# Minibinder variants against cobalt-precorrin 5A hydrolase

The starting design was a 91-residue minibinder that rested mainly on its second and third helices and a loop, against a loop-rich site on cobalt-precorrin 5A hydrolase from Rhizobiaceae.

Target sequence (possibly a single domain): MDLDKTVSETATTRRIVAGIGCRKDTPTATILSVLAETLEQTGFPGRTPDMLATGTIKADEAGIIEAAKKLGVPLVVVEQAALEAAASRTLTVSQVSLTYAGSPSLCEASALAAAGETAVLAAPRFVRDGVTCAIAVANAETGPNKKTGKTTA

Starting binder: QYFRVSLSSLRITRRFAEELFDLVMELSGPGGNLPSAQGLARFYREAMRRGNPQLAARFVLQWYFGDDFEGIPEDSPEERKIIALLKKYLR

A model of the two together, with the target as the first chain:
């Protein structure tokens, strides 16, 4: 089980990225509350994500910026082209339905883009109090994974 | 009580995008000078410059409401103004 403290720590330190979208001027406390609930609902209770992600449209949201500071993690601002690439990358024929921009895909697409090309969503986005949140889980790093989820915050 | 609309049910013209942006910036008041609102204005202007009012309107709604704009609360005077604009442009 926790022989396995190394395994448990590896499982608890599996790279997860929380993608955030929100209404304008959403308070930091609301964002943190929704993040915590999303983590709990997706199997990561009490975890701190390795980073927060959002799109450039939300890059200057003070609530998101302060949330990342309070968590002590980097905030990755995903450029529009990378959001679009992440949306189309989930092409199980429905590039427009899973993480498509223009639907509630900002939190999903930013999480996926920041977590890397092999990342998968833990669940559909969670929505509460004007905040959307999605958790992307990166698989074990492989040599070809290009460090695409690494920003040097 | 929520007003629900999809983007496909709206006549998204240049005029609609302009009215929507102007309304949202007016409703933001002093918040329209915050960095996040100025960021929206840059994205909005670029989309309009490229002749893409659909993208411009989507940026405005996404900025104001976040990812879940299709359920707009009806109990806010500000949101009721946005709802009235959306109803004016229903197909």

Binder P35, S36, F43 and F59 lay along the target's T56–E61 loop, while binder W63 and Y64 made backbone hydrogen bonds with target K24. The binder's loop residues D67 and D68 sat by target L106, V127 and T132, and its E79 paired with target R23.

All structures were computed, and each effect reflects a model's rating of the interface, not a measurement. Every round applied one binder mutation to the parent, the best design up to that point.

## Round 1: D67→L

Loop residue D67 lay against target L106 and hydrogen-bonded to target T132. With leucine there, the modelled interaction got far weaker, and the parent was kept. The variant could not be placed reliably, so its contacts are unknown. A hydrophobic side chain probably suited this polar spot poorly.

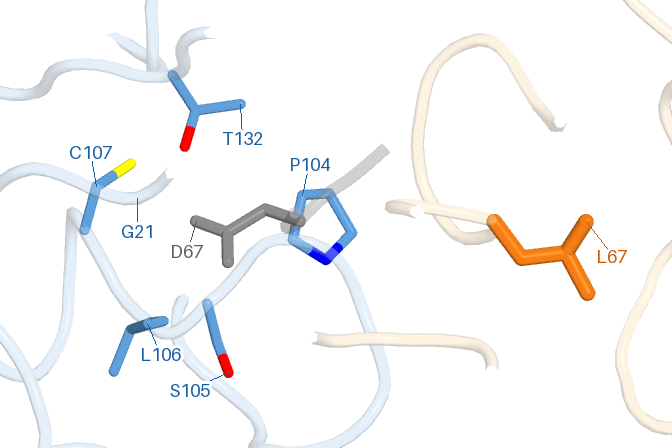
D67→L laid onto the parent's pose, with the old side chain gray, the new one orange, and target residues including L106 and T132 blue. These views use one predicted model apiece and draw its polar contacts as dashes; the text follows the consensus of the predictions, so the two can differ.

## Round 2: E79→D

In helix 4, E79 formed a salt bridge with target R23. Shortening it to aspartate increased predicted affinity greatly, and this variant became the parent. The bridge persisted, and contacts appeared elsewhere: binder F65 met target R23, binder G66 made a backbone hydrogen bond with target C22, and binder D67 bonded to target S105. Binder S36 lost touch with target E61. The shorter acid may have let the neighbouring surfaces settle closer together.

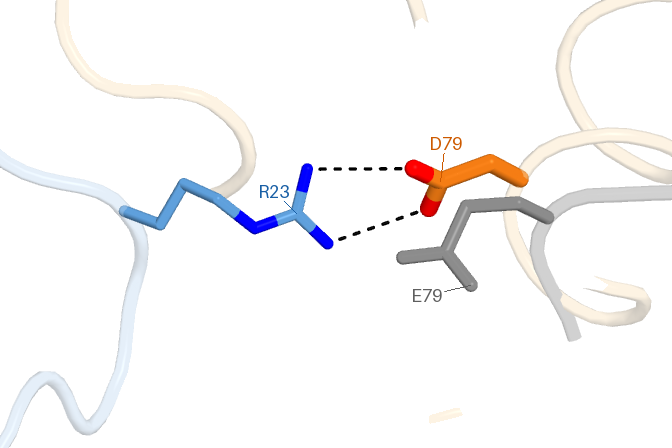
E79→D beside target R23.

## Round 3: S8→R

S8, in a binder loop, had no consistent partner on the target. The arginine variant ranked level with the parent and was not adopted. Arginine found no partner either, which probably explains the result. The bond from binder G66 to target C22 disappeared at no evident cost.

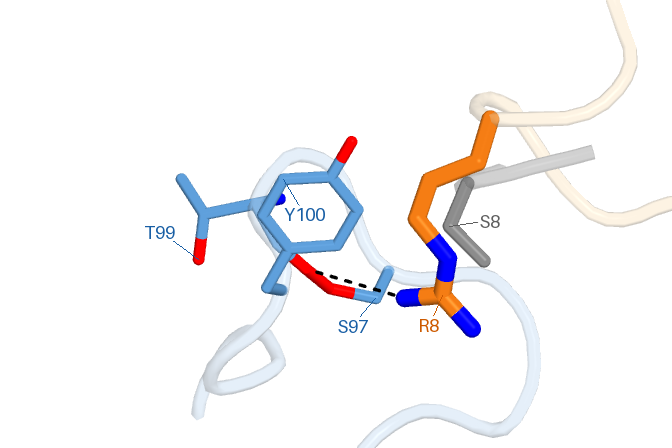
S8→R with target S97, T99 and Y100.

## Round 4: Y64→F

Y64 in helix 3 rested on target K24 and shared a backbone hydrogen bond with it. Removing its hydroxyl was predicted to be tolerated, and the parent stood. Phenylalanine kept both contacts, suggesting that the hydroxyl was dispensable, though binder G66 again lost its bond.

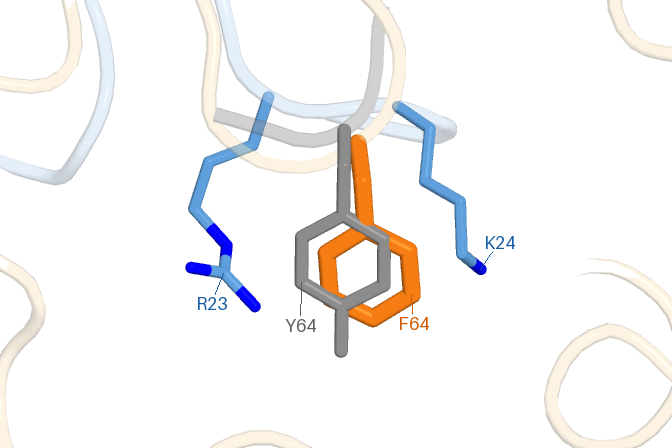
Y64→F next to target R23 and K24.

## Round 5: D67→S

In this parent, D67 hydrogen-bonded to target S105 and T132 and to the backbone of target L106 and C107, while its own backbone bonded to target R125. Serine gave a poorer predicted binder and was dropped. It only grazed target L106, and the binder shifted, bringing its L7 and R58 onto target T99. Serine was probably too short to replace the carboxylate's network.

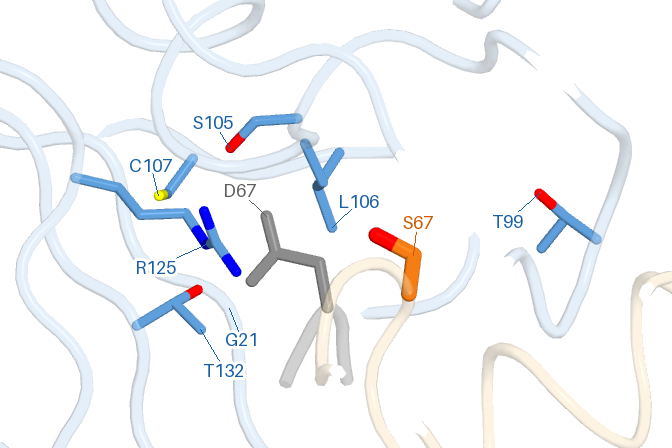
D67→S among target S105, L106, C107, R125 and T132.

## Round 6: F59→Y

The ring of F59, in helix 3, leaned on target I57. Predicted affinity hardly moved with tyrosine, so phenylalanine stayed. The new ring kept that contact, and binder D68 gained one with target R125. The packing apparently had room for a hydroxyl but little use for it.

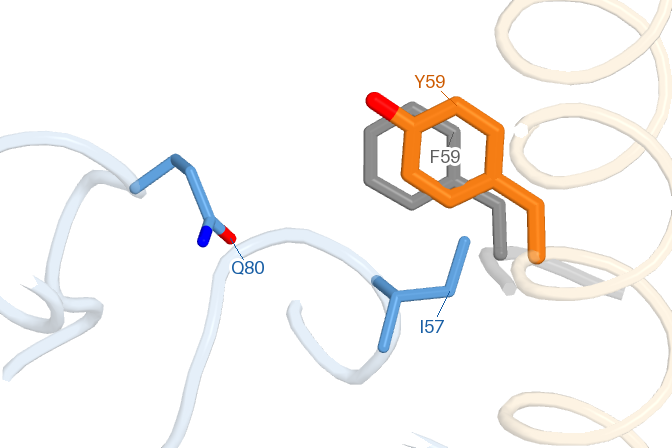
F59→Y with target I57 and Q80.

## Round 7: R58→K

R58, also in helix 3, only brushed target Q80 and S103. The lysine variant ranked lower and was set aside. Lysine hydrogen-bonded to target S103, while binder G66 lost its bond to target C22. That loss had been harmless before, so the contacts do not explain the decline.

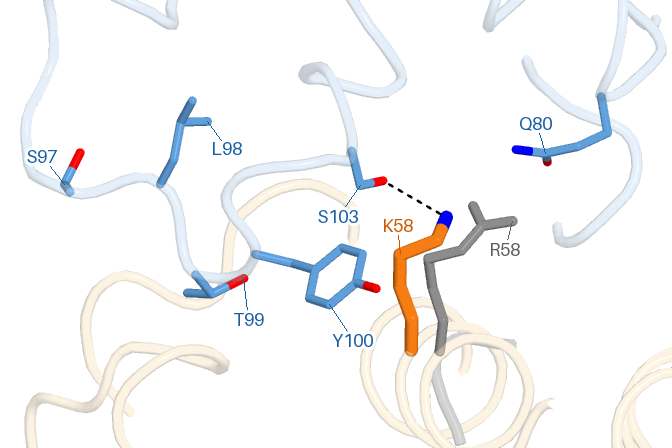
R58→K near target Q80, Y100 and S103.

## Round 8: D67→V

Valine replaced the loop aspartate that bonded to target S105, L106, C107 and T132. The mutation was predicted to be damaging and was not kept. Valine retained only packing against target L106, and the binder moved, reaching target T99 and Y100. As with leucine, the likely fault was a side chain unable to accept hydrogen bonds.

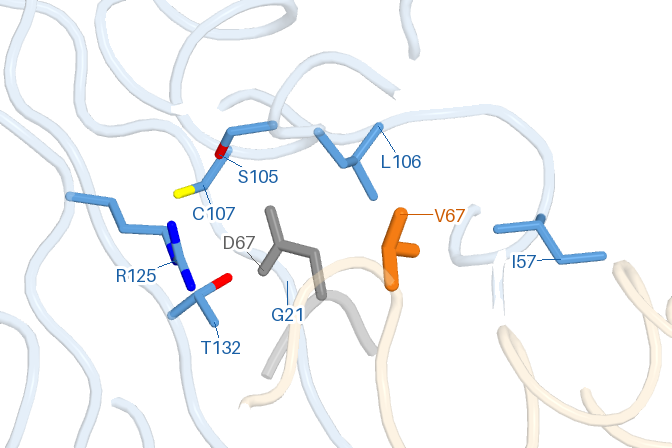
D67→V amid target S105, L106, C107 and T132.

## Round 9: G39→R

G39 in helix 2 made no lasting contact with the target. Arginine produced a better predicted binder, which became the parent. It lay along target I57 and A59 and formed a salt bridge with target D60, whose backbone also gained a hydrogen bond from binder N33. The added packing and charge pairing apparently outweighed the loss of backbone bonds from binder W63 and G66 to target K24 and C22.

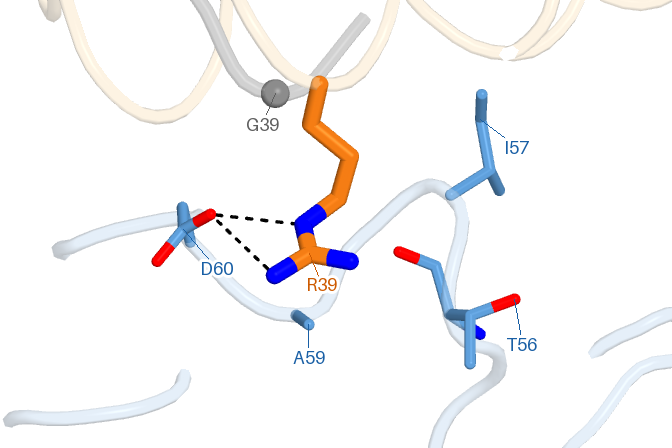
G39→R by target T56, I57, A59 and D60.

## Round 10: D79→P

D79 held the salt bridge from helix 4 to target R23. Predicted affinity decreased with proline, and aspartate was retained. Proline had no stable target contact, and binder F65 also came off target R23. Losing the charge was the likely cause, perhaps along with strain in the helix.

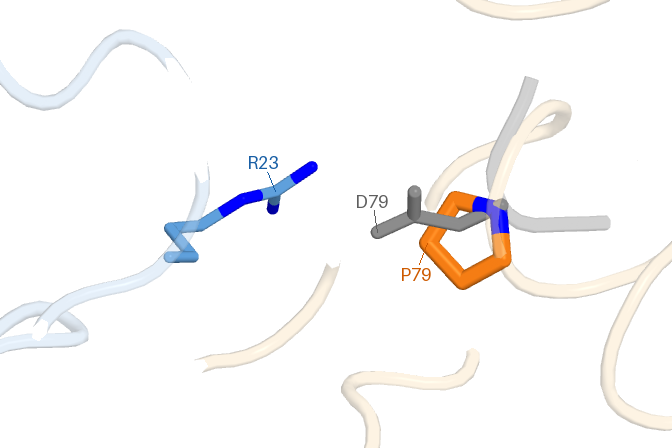
D79→P and target R23.

## Round 11: L7→F

Loop residue L7 touched target Y100. Phenylalanine left the modelled interaction about as strong as before and was not carried forward. It lay against target L98 instead, seemingly trading one hydrophobic contact for a comparable one.

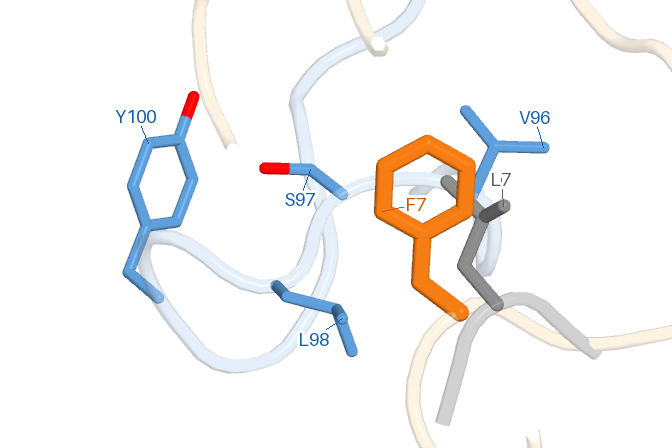
L7→F near target L98 and Y100.

## Round 12: D79→T

Threonine took the place of the helix 4 aspartate paired with target R23. This variant ranked below the parent and was discarded. Threonine scarcely reached the arginine, and binder F65 again lost its contact. Together with proline, this pointed to a need for negative charge here.

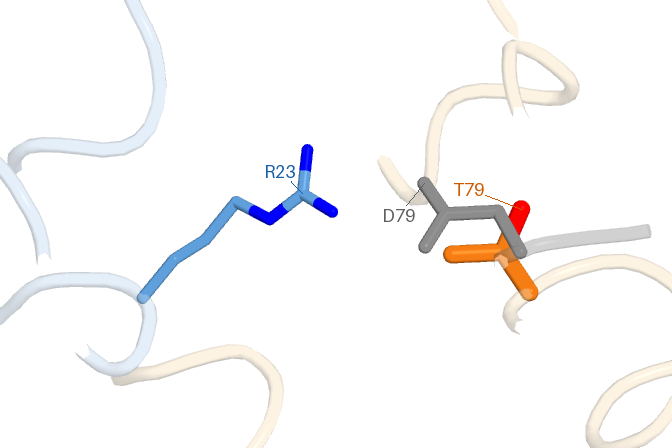
D79→T alongside target R23.

## Round 13: F65→S

F65 in helix 3 pressed against target R23. The modelled interaction got weaker with serine, so the parent remained. Serine made only glancing contact and the binder shifted, although its W63 regained the backbone bond to target K24. The large ring had probably helped to seat the binder against the arginine.

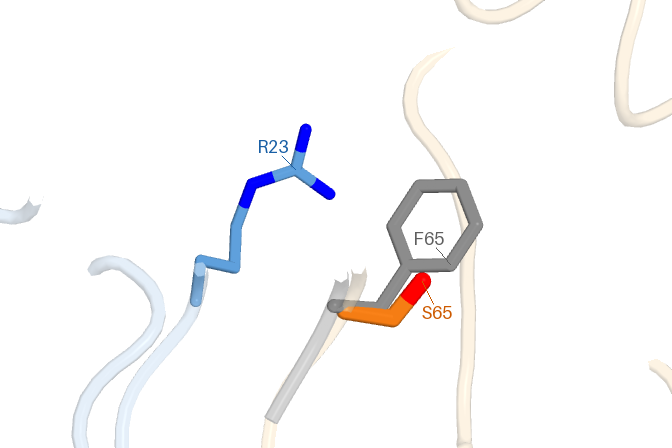
F65→S with target R23.

## Round 14: P35→Y

P35 in helix 2 sat against target D60. Tyrosine was predicted to be tolerated but offered no advantage, and proline stayed. It covered the same residue, while binder W63 recovered its bond to target K24 and binder D67 packed against target S105. The position seemed undemanding about size.

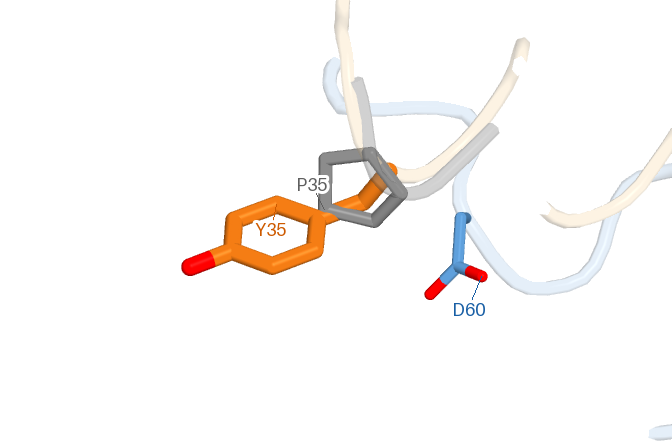
P35→Y beside target D60.

## Round 15: D67→E

Here D67 hydrogen-bonded to target T132 and the backbone of target L106 and C107. With glutamate, predicted affinity was essentially unchanged, and the parent was kept. The longer acid preserved those bonds, added one to target S105 and formed a salt bridge with target R125. Set beside leucine, serine and valine, this suggested that the carboxylate mattered more than exact length.

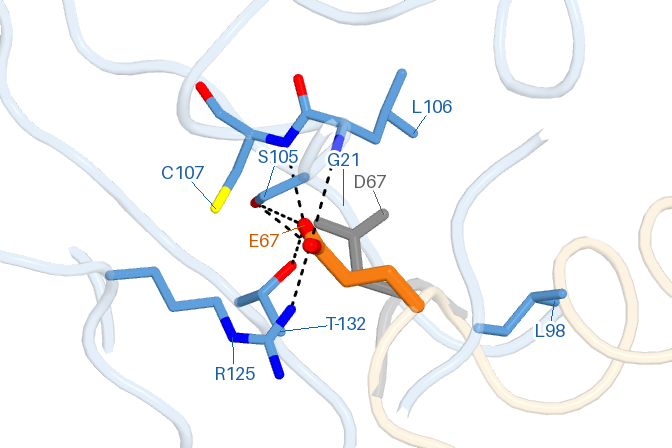
D67→E among target S105, L106, C107, R125 and T132.

## Round 16: G71→N

G71, in the binder's second strand, had no regular target contact. Asparagine was predicted to be advantageous and was carried forward. It made no steady contact itself, but binder W63 regained its backbone bond to target K24, and binder D67 added contacts with target S105 and R125. Replacing a flexible glycine may have steadied the nearby loop, though the contacts do not establish this.

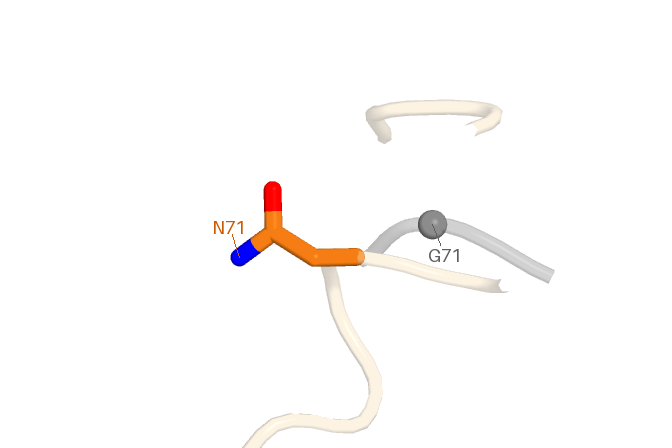
G71→N, with no target residue close enough to draw.

## Round 17: Y64→I

Y64 in helix 3 still met target K24 through packing and a backbone hydrogen bond. Isoleucine made a poorer predicted binder and was rejected. It kept both contacts, but binder W63 lost its backbone bond to target K24, and binder S36 left target D60. Since phenylalanine had been tolerated, an aromatic ring may suit this helical position better than a β-branched side chain.

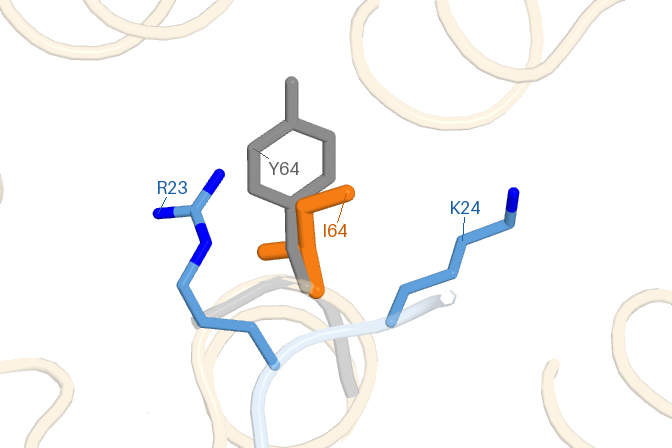
Y64→I next to target R23 and K24.

## The best design and what the target favors

The best design carried E79→D, G39→R and G71→N, and ranked far higher than the start.

Final binder: QYFRVSLSSLRITRRFAEELFDLVMELSGPGGNLPSAQRLARFYREAMRRGNPQLAARFVLQWYFGDDFENIPEDSPEDRKIIALLKKYLR

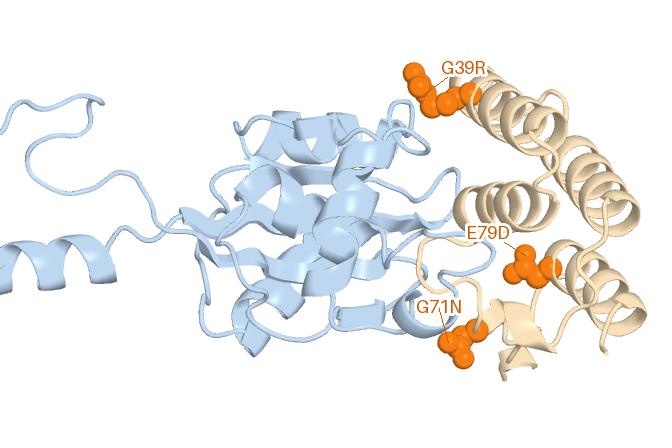
The final complex, with the target pale blue, the binder pale orange and the side chains that differ from the start as orange spheres.

The predictions favored three charged anchors on the binder. Position 67 needed an acid, either aspartate or glutamate, to bond with target S105–C107 and T132. Position 79 did best with aspartate facing target R23, and position 39 benefited from arginine reaching across target I57 and A59 to D60.

Around these, the predictions favored aromatic rings at binder positions 64 and 65, against target K24 and R23, along with arginine over lysine at binder 58 and asparagine over glycine at binder 71. Either phenylalanine or tyrosine served at binder 59 against target I57, and binder positions 7, 8 and 35 accepted the larger residues tried.

The changes to avoid were uncharged residues at binder 67 or 79, serine at 65 and isoleucine at 64, all of which lowered predicted affinity.